An arginine on a helix, with a leucine just before it and an asparagine three positions on, stood out at this site: a positive charge at the edge of a greasy patch, open to a binder that could satisfy both. It belonged to the target, a DUF402 domain-containing protein from Eubacteriales. The binder was a three-helix miniprotein of 63 residues, mutated step by step, with each step starting from the best design so far. Structures and effects alike were computed, the effects from how a structure prediction model scored the interface, and no experiment has confirmed any of them.

Target sequence: MISMSSNGNIKLWTAQSKIVVDTIESKGIYHVKREFILNKYREISKLFLEPYDWFVGRASKIITPPPGAEYAIWMYANPGMISNYGPGDYIIEAEVPRDNVLMLDEGKWLRILNLSYIPLDSKDEERFKNSIREYGLTHDSQAYTSNFYPALKREITRSWDRLFDDSIKLSEFRMGALWELKREWIKEISEPK

Starting binder sequence: MSFDIESDAEDLIQRAIRLAKKLKKKNGSKSIKELLKELEEILDKYDKDDKGFIFVKRYIIDF

Predicted starting complex, target first:
């Protein structure tokens, strides 16, 4: 469910550290850098960078990233899907212009992060599960990460374009990808409860 | 369509833990040991907290 303001801006929420909040307050804008991903995930960064790099490559052709934006900011359309972690964690509520956000099915994005197939429908999902089982595998990511299943990997990778096809629904949860978060879009910054 | 968003989030963190364990066996640096501990704590929250899915999801998505 997507909440809209009277001027057609989309209401979105994100949980961010004090460093991000301070950056927005002092610089007026927040951009995600590759360094942030490397610092967070350290030795396992490659697990996340491959799907993130894929997303950047595709999304850049839909909304052109401004200078300084290297990866997307992910915001949620339902504030109930965000929980405060503690004193250093802030909830940002923003109203983002439609042209500055790519609204996506969260379930599809999680499939991509998990190197997994995005089905067209329930029948297609069962068909692909059967294919995985016929190869002796128990999860899509095994096919994706191995050199021995190139046809399955291609099928998985091709399915990811369905992230951008709103006629295909996988989950009820919506999120938005932004290249930047501007101070003038922010309506409220709440401390953790 | 029978989709379980929570199962997908858990699967990803489990894969991260398996990778971290493999790396620890190859080179058990202080950094990889700390990373593995962090990942296991996140999964423990998933198992013990009715909001645990949200914590896992934030780890894998938020920027």
């Amino acid at each position: 469910m997507i909440s809209m303001s009277s001027n057609g801006n989309i209401k979105l929420w994100t949980a961010q550290s004090k460093i991000v909040v301070d950056t927005i307050e002092s610089k007026g804008i927040y951009h995600v850098k590759r360094e942030f991903i490397l610092n967070k995930y350290r030795e396992i960064s490659k697990l996340f960078l491959e799907p993130y790099d894929w997303f950047v490559g595709r999304a850049s052709k839909i909304i052109t990233p401004p200078p300084g934006a290297e990866y997307a900011i992910w915001m949620y359309a339902n504030p109930g899907m965000i929980s405060n972690y503690g004193p250093g964690d802030y909830i940002i509520e923003a109203e983002v212009p439609r042209d500055n956000v790519l609204m996506l099915d969260e379930g599809k994005w999680l499939r991509i992060l998990n190197l997994s197939y995005i089905p067209l429908d329930s029948k297609d999902e069962e068909r692909f599960k059967n294919s995985i089982r016929e190869y002796g595998l128990t999860h899509d990511s095994q096919a994706y990460t191995s050199n021995f299943y190139p046809a399955l990997k291609r099928e998985i990778t091709r399915s990811w374009d369905r992230l951008f096809d709103d006629s295909i629904k996988l989950s009820e949860f919506r999120m938005g990808a932004l290249w930047e978060l501007k101070r003038e879009w922010i309506k409220e910054i709440s401390e953790p409860k | 369509m029978s989709f379980d968003i929570e199962s997908d989030a858990e699967d990803l963190i489990q894969r991260a833990i398996r990778l971290a364990k493999k790396l620890k066996k190859k080179n058990g640096s202080k950094s990889i040991k700390e990373l593995l501990k962090e990942l296991e704590e996140i999964l423990d929250k998933y198992d013990k907290d009715d909001k645990g899915f949200i914590f896992v999801k934030r780890y894998i998505i938020d920027f």

The arginine is the target's Arg111. In the starting design it was paired with the binder's Asp8, on the first helix. That helix also ran along Leu110, Leu113 and Asn114 of the target, the second helix sat by Arg42, Glu43 and Ile44, and the third, with the C-terminal tail, lay near Lys40, Tyr41, Tyr52, Trp74, Asp89 and Glu106.

## Step 1: S2R

Ser2 sat in the loop ahead of the binder's first helix, with only a glancing contact to the target's Glu125. The mutation swapped a small polar side chain for a long, positively charged one.

S2R was predicted to make the binder bind the target no differently, so the best design so far stayed as it was. Arg2 merely grazed the target's Ser122. The new charge probably found no partner close enough to matter.

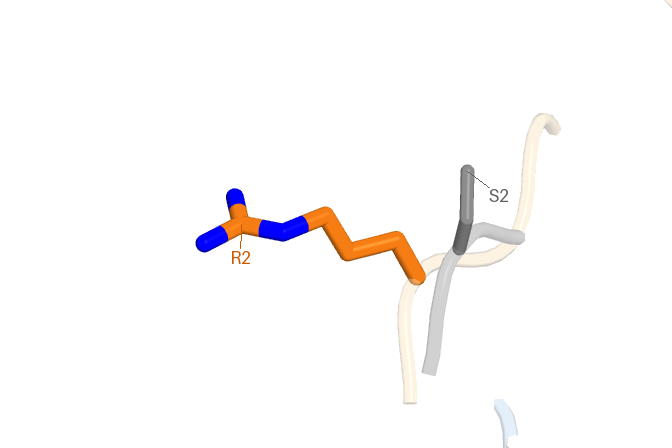
Close-up of S2R, with the old side chain in gray and the new one in orange; the target's residues are blue in these views, but none is close enough to be drawn here. Each close-up shows one of several predicted models, with close polar atoms joined by dashes; the text follows the consensus of the predictions, so the two can differ.

## Step 2: F55L and R58Q

Both positions were on the third helix. Phe55 made slight contact with the target's Ser83 and Asn84. Arg58 did more: it formed a salt bridge with Asp89, lay against Ala15 and Tyr85, and hydrogen-bonded to Lys40 through its backbone.

Predicted binding verdict for F55L with R58Q: much worsened. The pair was dropped. The model could not place the variant reliably, so its new contacts cannot be read. Gln58 carries no charge to pair with Asp89, which may have contributed, though the two mutations were not separated.

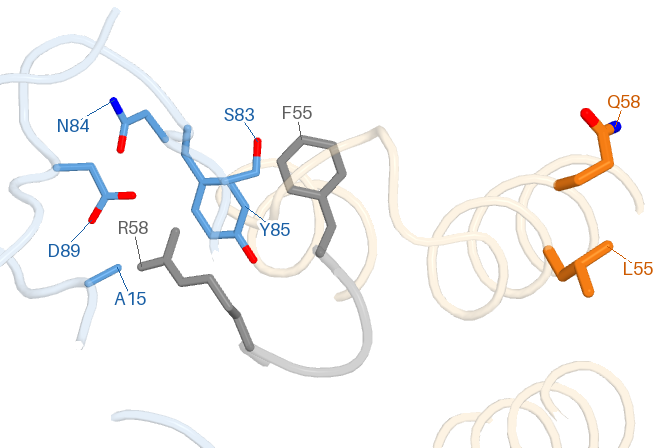
Close-up of F55L and R58Q, the variant laid onto the earlier design's pose, with the target's Ala15, Ser83, Asn84, Tyr85 and Asp89.

## Step 3: D8K and E38R

Each mutation turned an acid into a base. Asp8, on the first helix, held a salt bridge with the target's Arg111 and a backbone hydrogen bond to Asn114. Glu38, on the second helix, held a salt bridge with Arg42.

On the model's evidence, I'd call D8K with E38R a heavy loser for binding the target, and neither was kept. No dependable pose came back. The likely reason is charge: both new side chains would have faced a target arginine with the same sign.

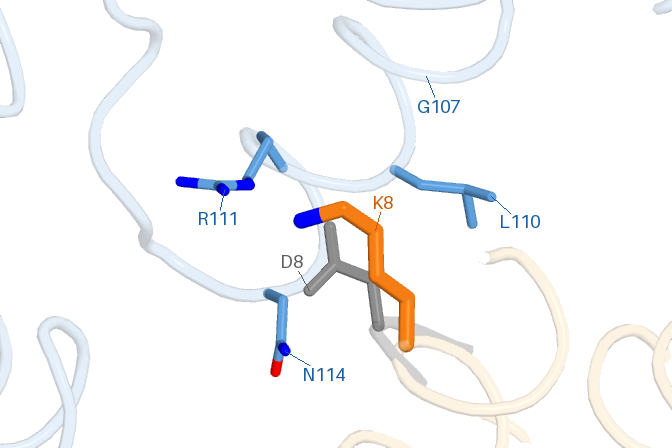
Close-up of D8K, the variant laid onto the earlier design's pose, with the target's Gly107, Leu110, Arg111 and Asn114.

## Step 4: L19F

Leu19, on the first helix, rested against the target's Ile44. The mutation kept the position greasy but made it larger and aromatic.

The model suggested that L19F left affinity for the target about where it was, and the best design so far did not change. Phe19 kept Ile44 and added Leu47. Elsewhere, Ile5 lost contact with Leu110, Arg15 lost its hydrogen bond to Asn114, and Tyr59 no longer lay against Lys40. The gain and the losses may have roughly cancelled.

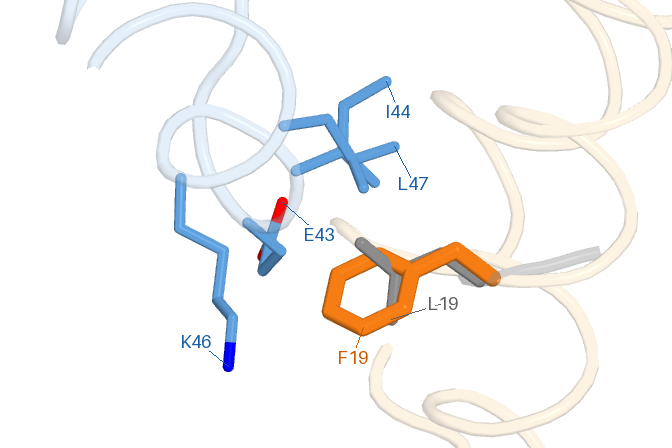
Close-up of L19F with the target's Glu43, Ile44, Lys46 and Leu47.

## Step 5: F3Y, I32N, I61M and D62N

Phe3, in the N-terminal loop, touched the target's Gly107, Arg111, Leu170 and Ser171. Ile32, on the second helix, covered Glu43. Ile61, on the third, lay against Trp74, Trp109, Leu110 and Met175, with a backbone hydrogen bond to Tyr52. Asp62, just beyond it, hydrogen-bonded to Tyr76, and to Lys40 through its backbone.

Together the four were predicted to make the binder bind the target far worse, and all were set aside. The variant had no trustworthy pose. Asn32 put a polar group where a greasy one had been, a plausible cost, but the blame cannot be divided.

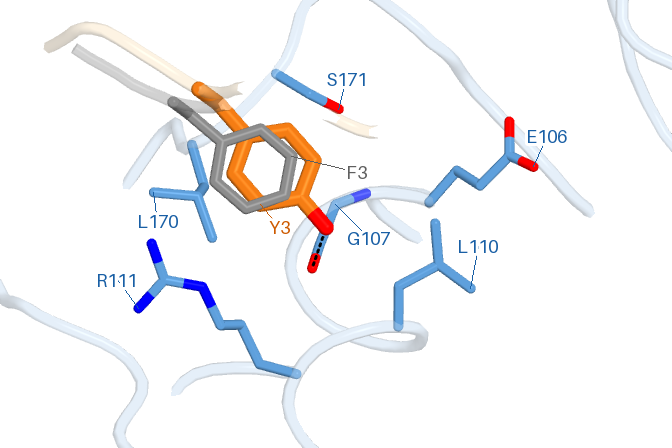
Close-up of F3Y with the target's Glu106, Gly107, Leu110, Arg111, Leu170 and Ser171.

## Step 6: L12Q, L23H, I32E and Y59I

Leu12, on the first helix, was in a greasy pocket formed by the target's Leu47, Phe48 and Leu113. Leu23, near that helix's end, and Ile32 both lay against Glu43. Tyr59, on the third helix, packed on Lys40 and Tyr41 and made backbone hydrogen bonds to both.

Predicted binding verdict for the four in the binder: severely worsened. None was carried forward. Again the model settled on no clear pose. Glu32 would have brought a negative charge to the target's own Glu43, one likely problem among several changes that were never tested apart.

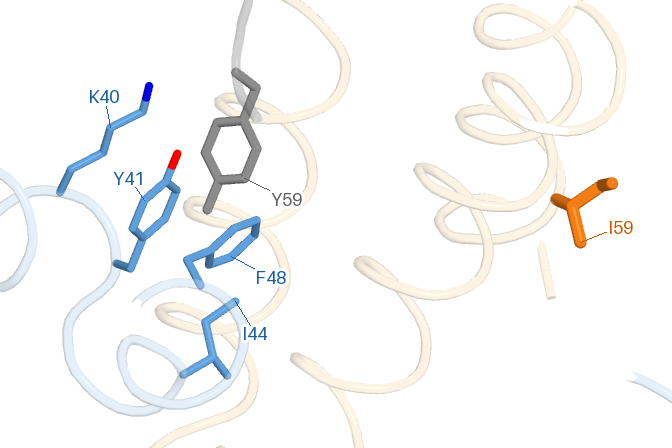
Close-up of Y59I, the variant laid onto the earlier design's pose, with the target's Lys40, Tyr41, Ile44 and Phe48.

## Step 7: I32A

This mutation tested position 32 alone. Ile32 still covered the target's Glu43, and alanine trimmed it to a stub.

I'd call I32A a clear loser for binding the target, as predicted: the drop was large, and isoleucine stayed. Ala32 only brushed Glu43, and at the far end of the binder Phe63 lost its contact with Phe36. Lost greasy surface probably explains part of this, but so large a drop from so small a contact is not fully accounted for.

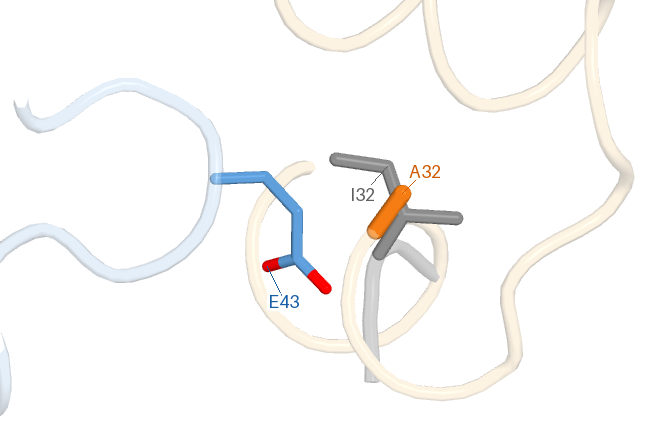
Close-up of I32A with the target's Glu43.

## Step 8: K57E and R58P

Lys57, on the third helix, formed a salt bridge with the target's Glu106 and lay against Tyr76. Its neighbor Arg58 still held Asp89, Ala15, Tyr85 and the backbone bond to Lys40.

The model suggested that K57E with R58P left affinity for the target far lower than before, so both were rejected. No firm pose emerged. Glu57 would have set like charges together at Glu106, which may be part of the cause, alongside the loss of Arg58's own charge.

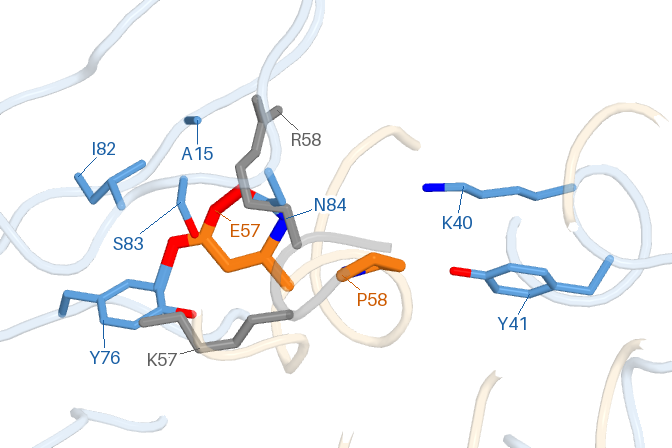
Close-up of K57E and R58P with the target's Ala15, Lys40, Tyr41, Tyr76, Ile82, Ser83 and Asn84.

## Step 9: F3M and Y59W

Phe3 still touched the target's Gly107, Arg111, Leu170 and Ser171, and Tyr59 still sat on Lys40 and Tyr41. One mutation removed an aromatic ring; the other enlarged one.

The pair was predicted to make the binder bind the target worse, and it was not kept. Trp59 held its old contacts and added Phe48, while Met3 was left with a faint touch on Leu170. Leu39 also lost Ile44, and Ile60 lost Phe48. The lost ring at position 3 is a reasonable suspect, but not a proven one.

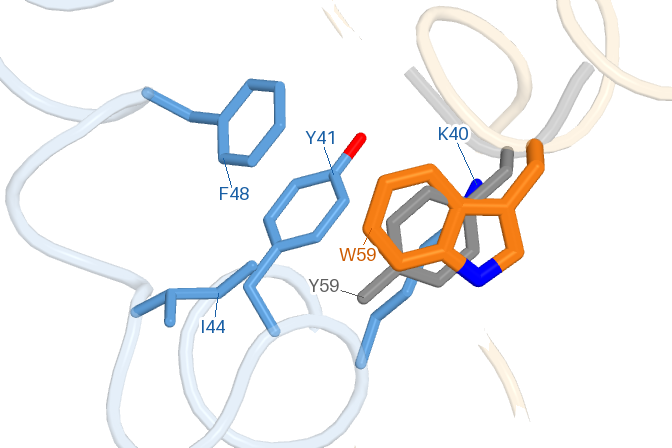
Close-up of Y59W with the target's Lys40, Tyr41, Ile44 and Phe48.

## Step 10: D8N

Asp8 was mutated alone this time. It still paired with the target's Arg111 and reached Asn114 through its backbone. Asparagine is nearly the same size but has no charge.

Predicted binding verdict for D8N in the binder: much worsened. Aspartate stayed, and the variant gave no reliable pose. With size almost unchanged, the missing negative charge opposite Arg111 is the likeliest reason.

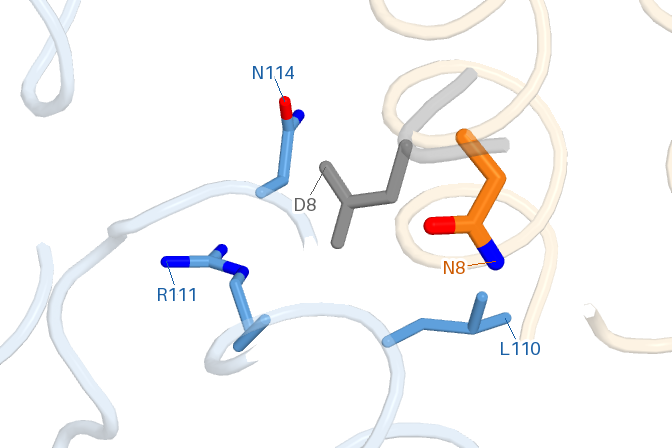
Close-up of D8N, the variant laid onto the earlier design's pose, with the target's Leu110, Arg111 and Asn114.

## Step 11: D8E

The same residue, with the same contacts to Arg111 and Asn114, was now mutated to glutamate, which keeps the charge on a slightly longer side chain.

I'd call D8E a predicted winner for binding the target, and it became the best design so far. Glu8 kept the salt bridge and the backbone bond, added a side-chain hydrogen bond to Asn114, and lay against Leu110. Phe3 also reached Leu110, and Leu12 and Ile60 gained backbone hydrogen bonds to Asn114 and Tyr41. The extra length probably let the acid serve Arg111 and its neighbors together.

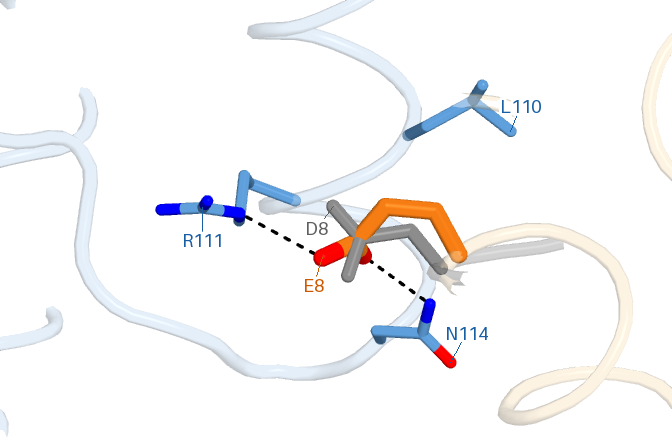
Close-up of D8E with the target's Leu110, Arg111 and Asn114.

## Step 12: L35D and Y59N

Leu35, on the second helix, lay against the target's Arg42 and Ile44. Tyr59 kept its place on Lys40 and Tyr41. Both mutations replaced large side chains with small polar ones.

The model suggested that L35D with Y59N left affinity for the target far lower than before, and the D8E design stood. It offered no secure pose. A charged group beside Ile44 and a missing ring beside Tyr41 both seem poor exchanges, but their shares are unknown.

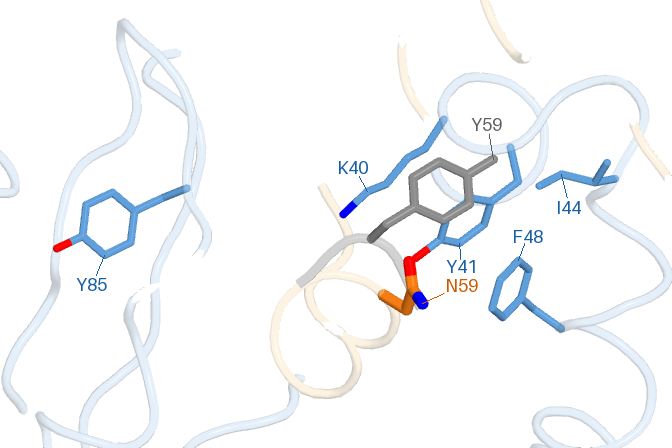
Close-up of Y59N with the target's Lys40, Tyr41, Ile44, Phe48 and Tyr85.

## Step 13: I5Q, L12M, S29F and R58K

Ile5, on the first helix, lay against the target's Leu110 and Phe173. Leu12 touched Phe48, Leu113 and Asn114, with its backbone bond to Asn114. Ser29, in the loop before the second helix, grazed Glu43. Arg58 held Asp89.

As a set, these were predicted to make the binder bind the target far worse, and none was kept. The pose was too uncertain to interpret. Gln5 put a polar group against greasy neighbors, a possible cause; R58K at least preserved the positive charge.

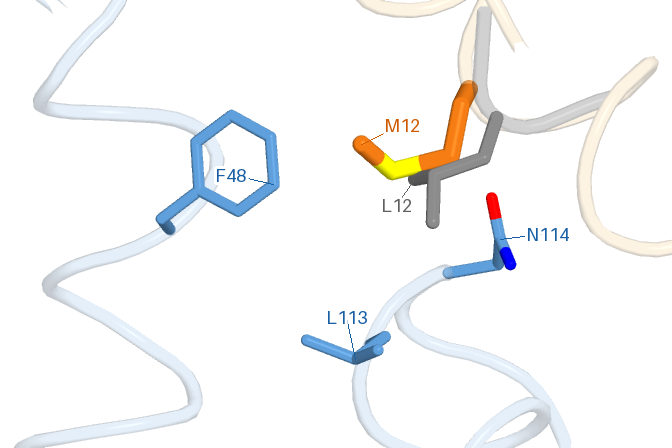
Close-up of L12M with the target's Phe48, Leu113 and Asn114.

## Step 14: I32V and L35F

Two neighbors on the second helix changed: Ile32, over the target's Glu43, became slightly smaller, and Leu35, on Arg42 and Ile44, became larger and aromatic.

Predicted binding verdict for I32V with L35F: much worsened. Both were dropped. Yet Val32 kept Glu43, and Phe35 kept its contacts and added Tyr41. Losses lay elsewhere: Phe3 left Leu110, Leu39 left Ile44, and Lys57 lost a hydrogen bond to the backbone of Met81. These contacts do not convincingly explain so large a drop.

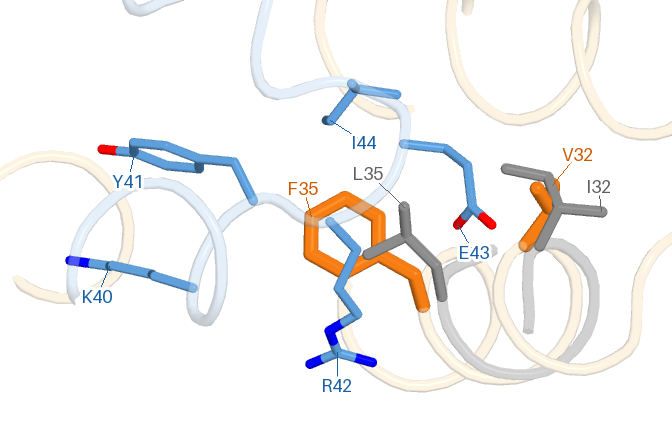
Close-up of I32V and L35F with the target's Lys40, Tyr41, Arg42, Glu43 and Ile44.

## Step 15: D11L and K57F

Asp11, on the first helix, hydrogen-bonded to the target's His139. Lys57 held Glu106 by a salt bridge, touched Tyr76 and Met81, and hydrogen-bonded to Met81's backbone. Both mutations traded charge for greasy bulk.

I'd call D11L with K57F a winner for binding the target, by prediction, and the pair was carried forward. Leu11 lay on Asn114 and His139, and Phe57 on Glu106 and Leu110. Phe3 and Ile5 lost Leu110, and Arg15 lost Leu115. Added nonpolar surface may have outweighed the lost polar bonds, though which mutation mattered more is unknown.

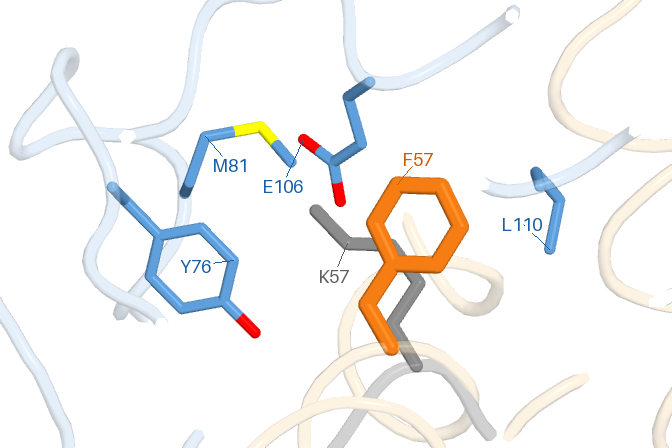
Close-up of K57F with the target's Tyr76, Met81, Glu106 and Leu110.

## Step 16: F55Y, R58K, I61Y and F63Y

In the best design so far, Phe55 touched the target's Tyr85, Arg58 lay on Tyr76, Ile61 on Leu113, and Phe63, in the tail, on Val32 and Lys40.

The model suggested that the four left affinity for the target higher than before, and all were kept. Lys58 paired with Asp89, lay on Tyr85 and made a backbone bond to Lys40. Tyr61 covered Trp74, Tyr76, Trp109 and Met175 and hydrogen-bonded to Glu106. Tyr63 hydrogen-bonded to Tyr52 and touched Val32 and Ile37. Tyr55 had no steady contact, and Phe57 lost Glu106 and Leu110. Tyrosine's mix of ring and hydroxyl probably suited this mixed surface, but the four were not separated.

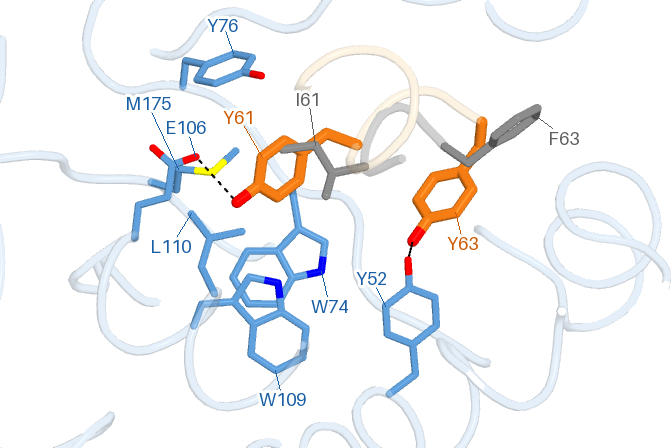
Close-up of I61Y and F63Y, the old binder laid onto the new pose, with the target's Tyr52, Trp74, Tyr76, Glu106, Trp109, Leu110 and Met175.

## The final design

The best design overall was the one from this last step, carrying D8E, D11L, F55Y, K57F, R58K, I61Y and F63Y. It was predicted to bind far better than the start.

Final binder sequence: MSFDIESEAELLIQRAIRLAKKLKKKNGSKSIKELLKELEEILDKYDKDDKGFIYVFKYIYDY

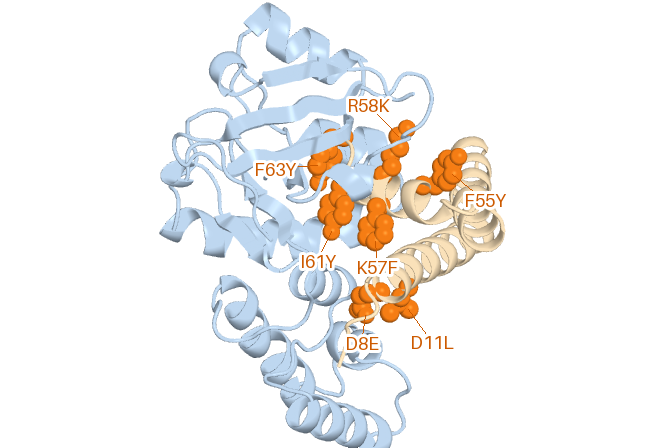
The whole final complex, target in pale blue and binder in pale orange, with the side chains that differ from the start as orange spheres.

## What this target wants from a binder

The clearest lesson is at position 8, where single mutations isolated the effect. The predictions favor an acid facing the target's Arg111, and glutamate over aspartate; removing the charge was costly, and reversing it failed in company with E38R.

Position 32 favors isoleucine over Glu43. Alanine alone was much worse, and asparagine, glutamate and valine all appeared in failed groups. Leucines at 12 and 35 and isoleucine at 5 also look worth keeping beside the target's greasy residues, though their replacements were never tested alone.

On the third helix, the predictions favor a positive charge at 58 for Asp89, with a caution: lysine appeared in one failed group and one successful one. Tyr59 is best left alone, since every replacement came in a group that did worse. Tyrosines at 61 and 63, leucine at 11 and phenylalanine at 57 are promising but were credited only as parts of groups. Phe3 likewise seems better kept than changed to tyrosine or methionine.

Positions 2 and 19 tolerated their single mutations, so they offer little leverage. What to avoid is like charge against like, especially near Arg111, Glu43 and Glu106, and polar groups pressed into the greasy patches. One such blemish remains: the binder's Asp62 sits close to the target's Asp89, and the only change tried there, D62N, came in a failed group.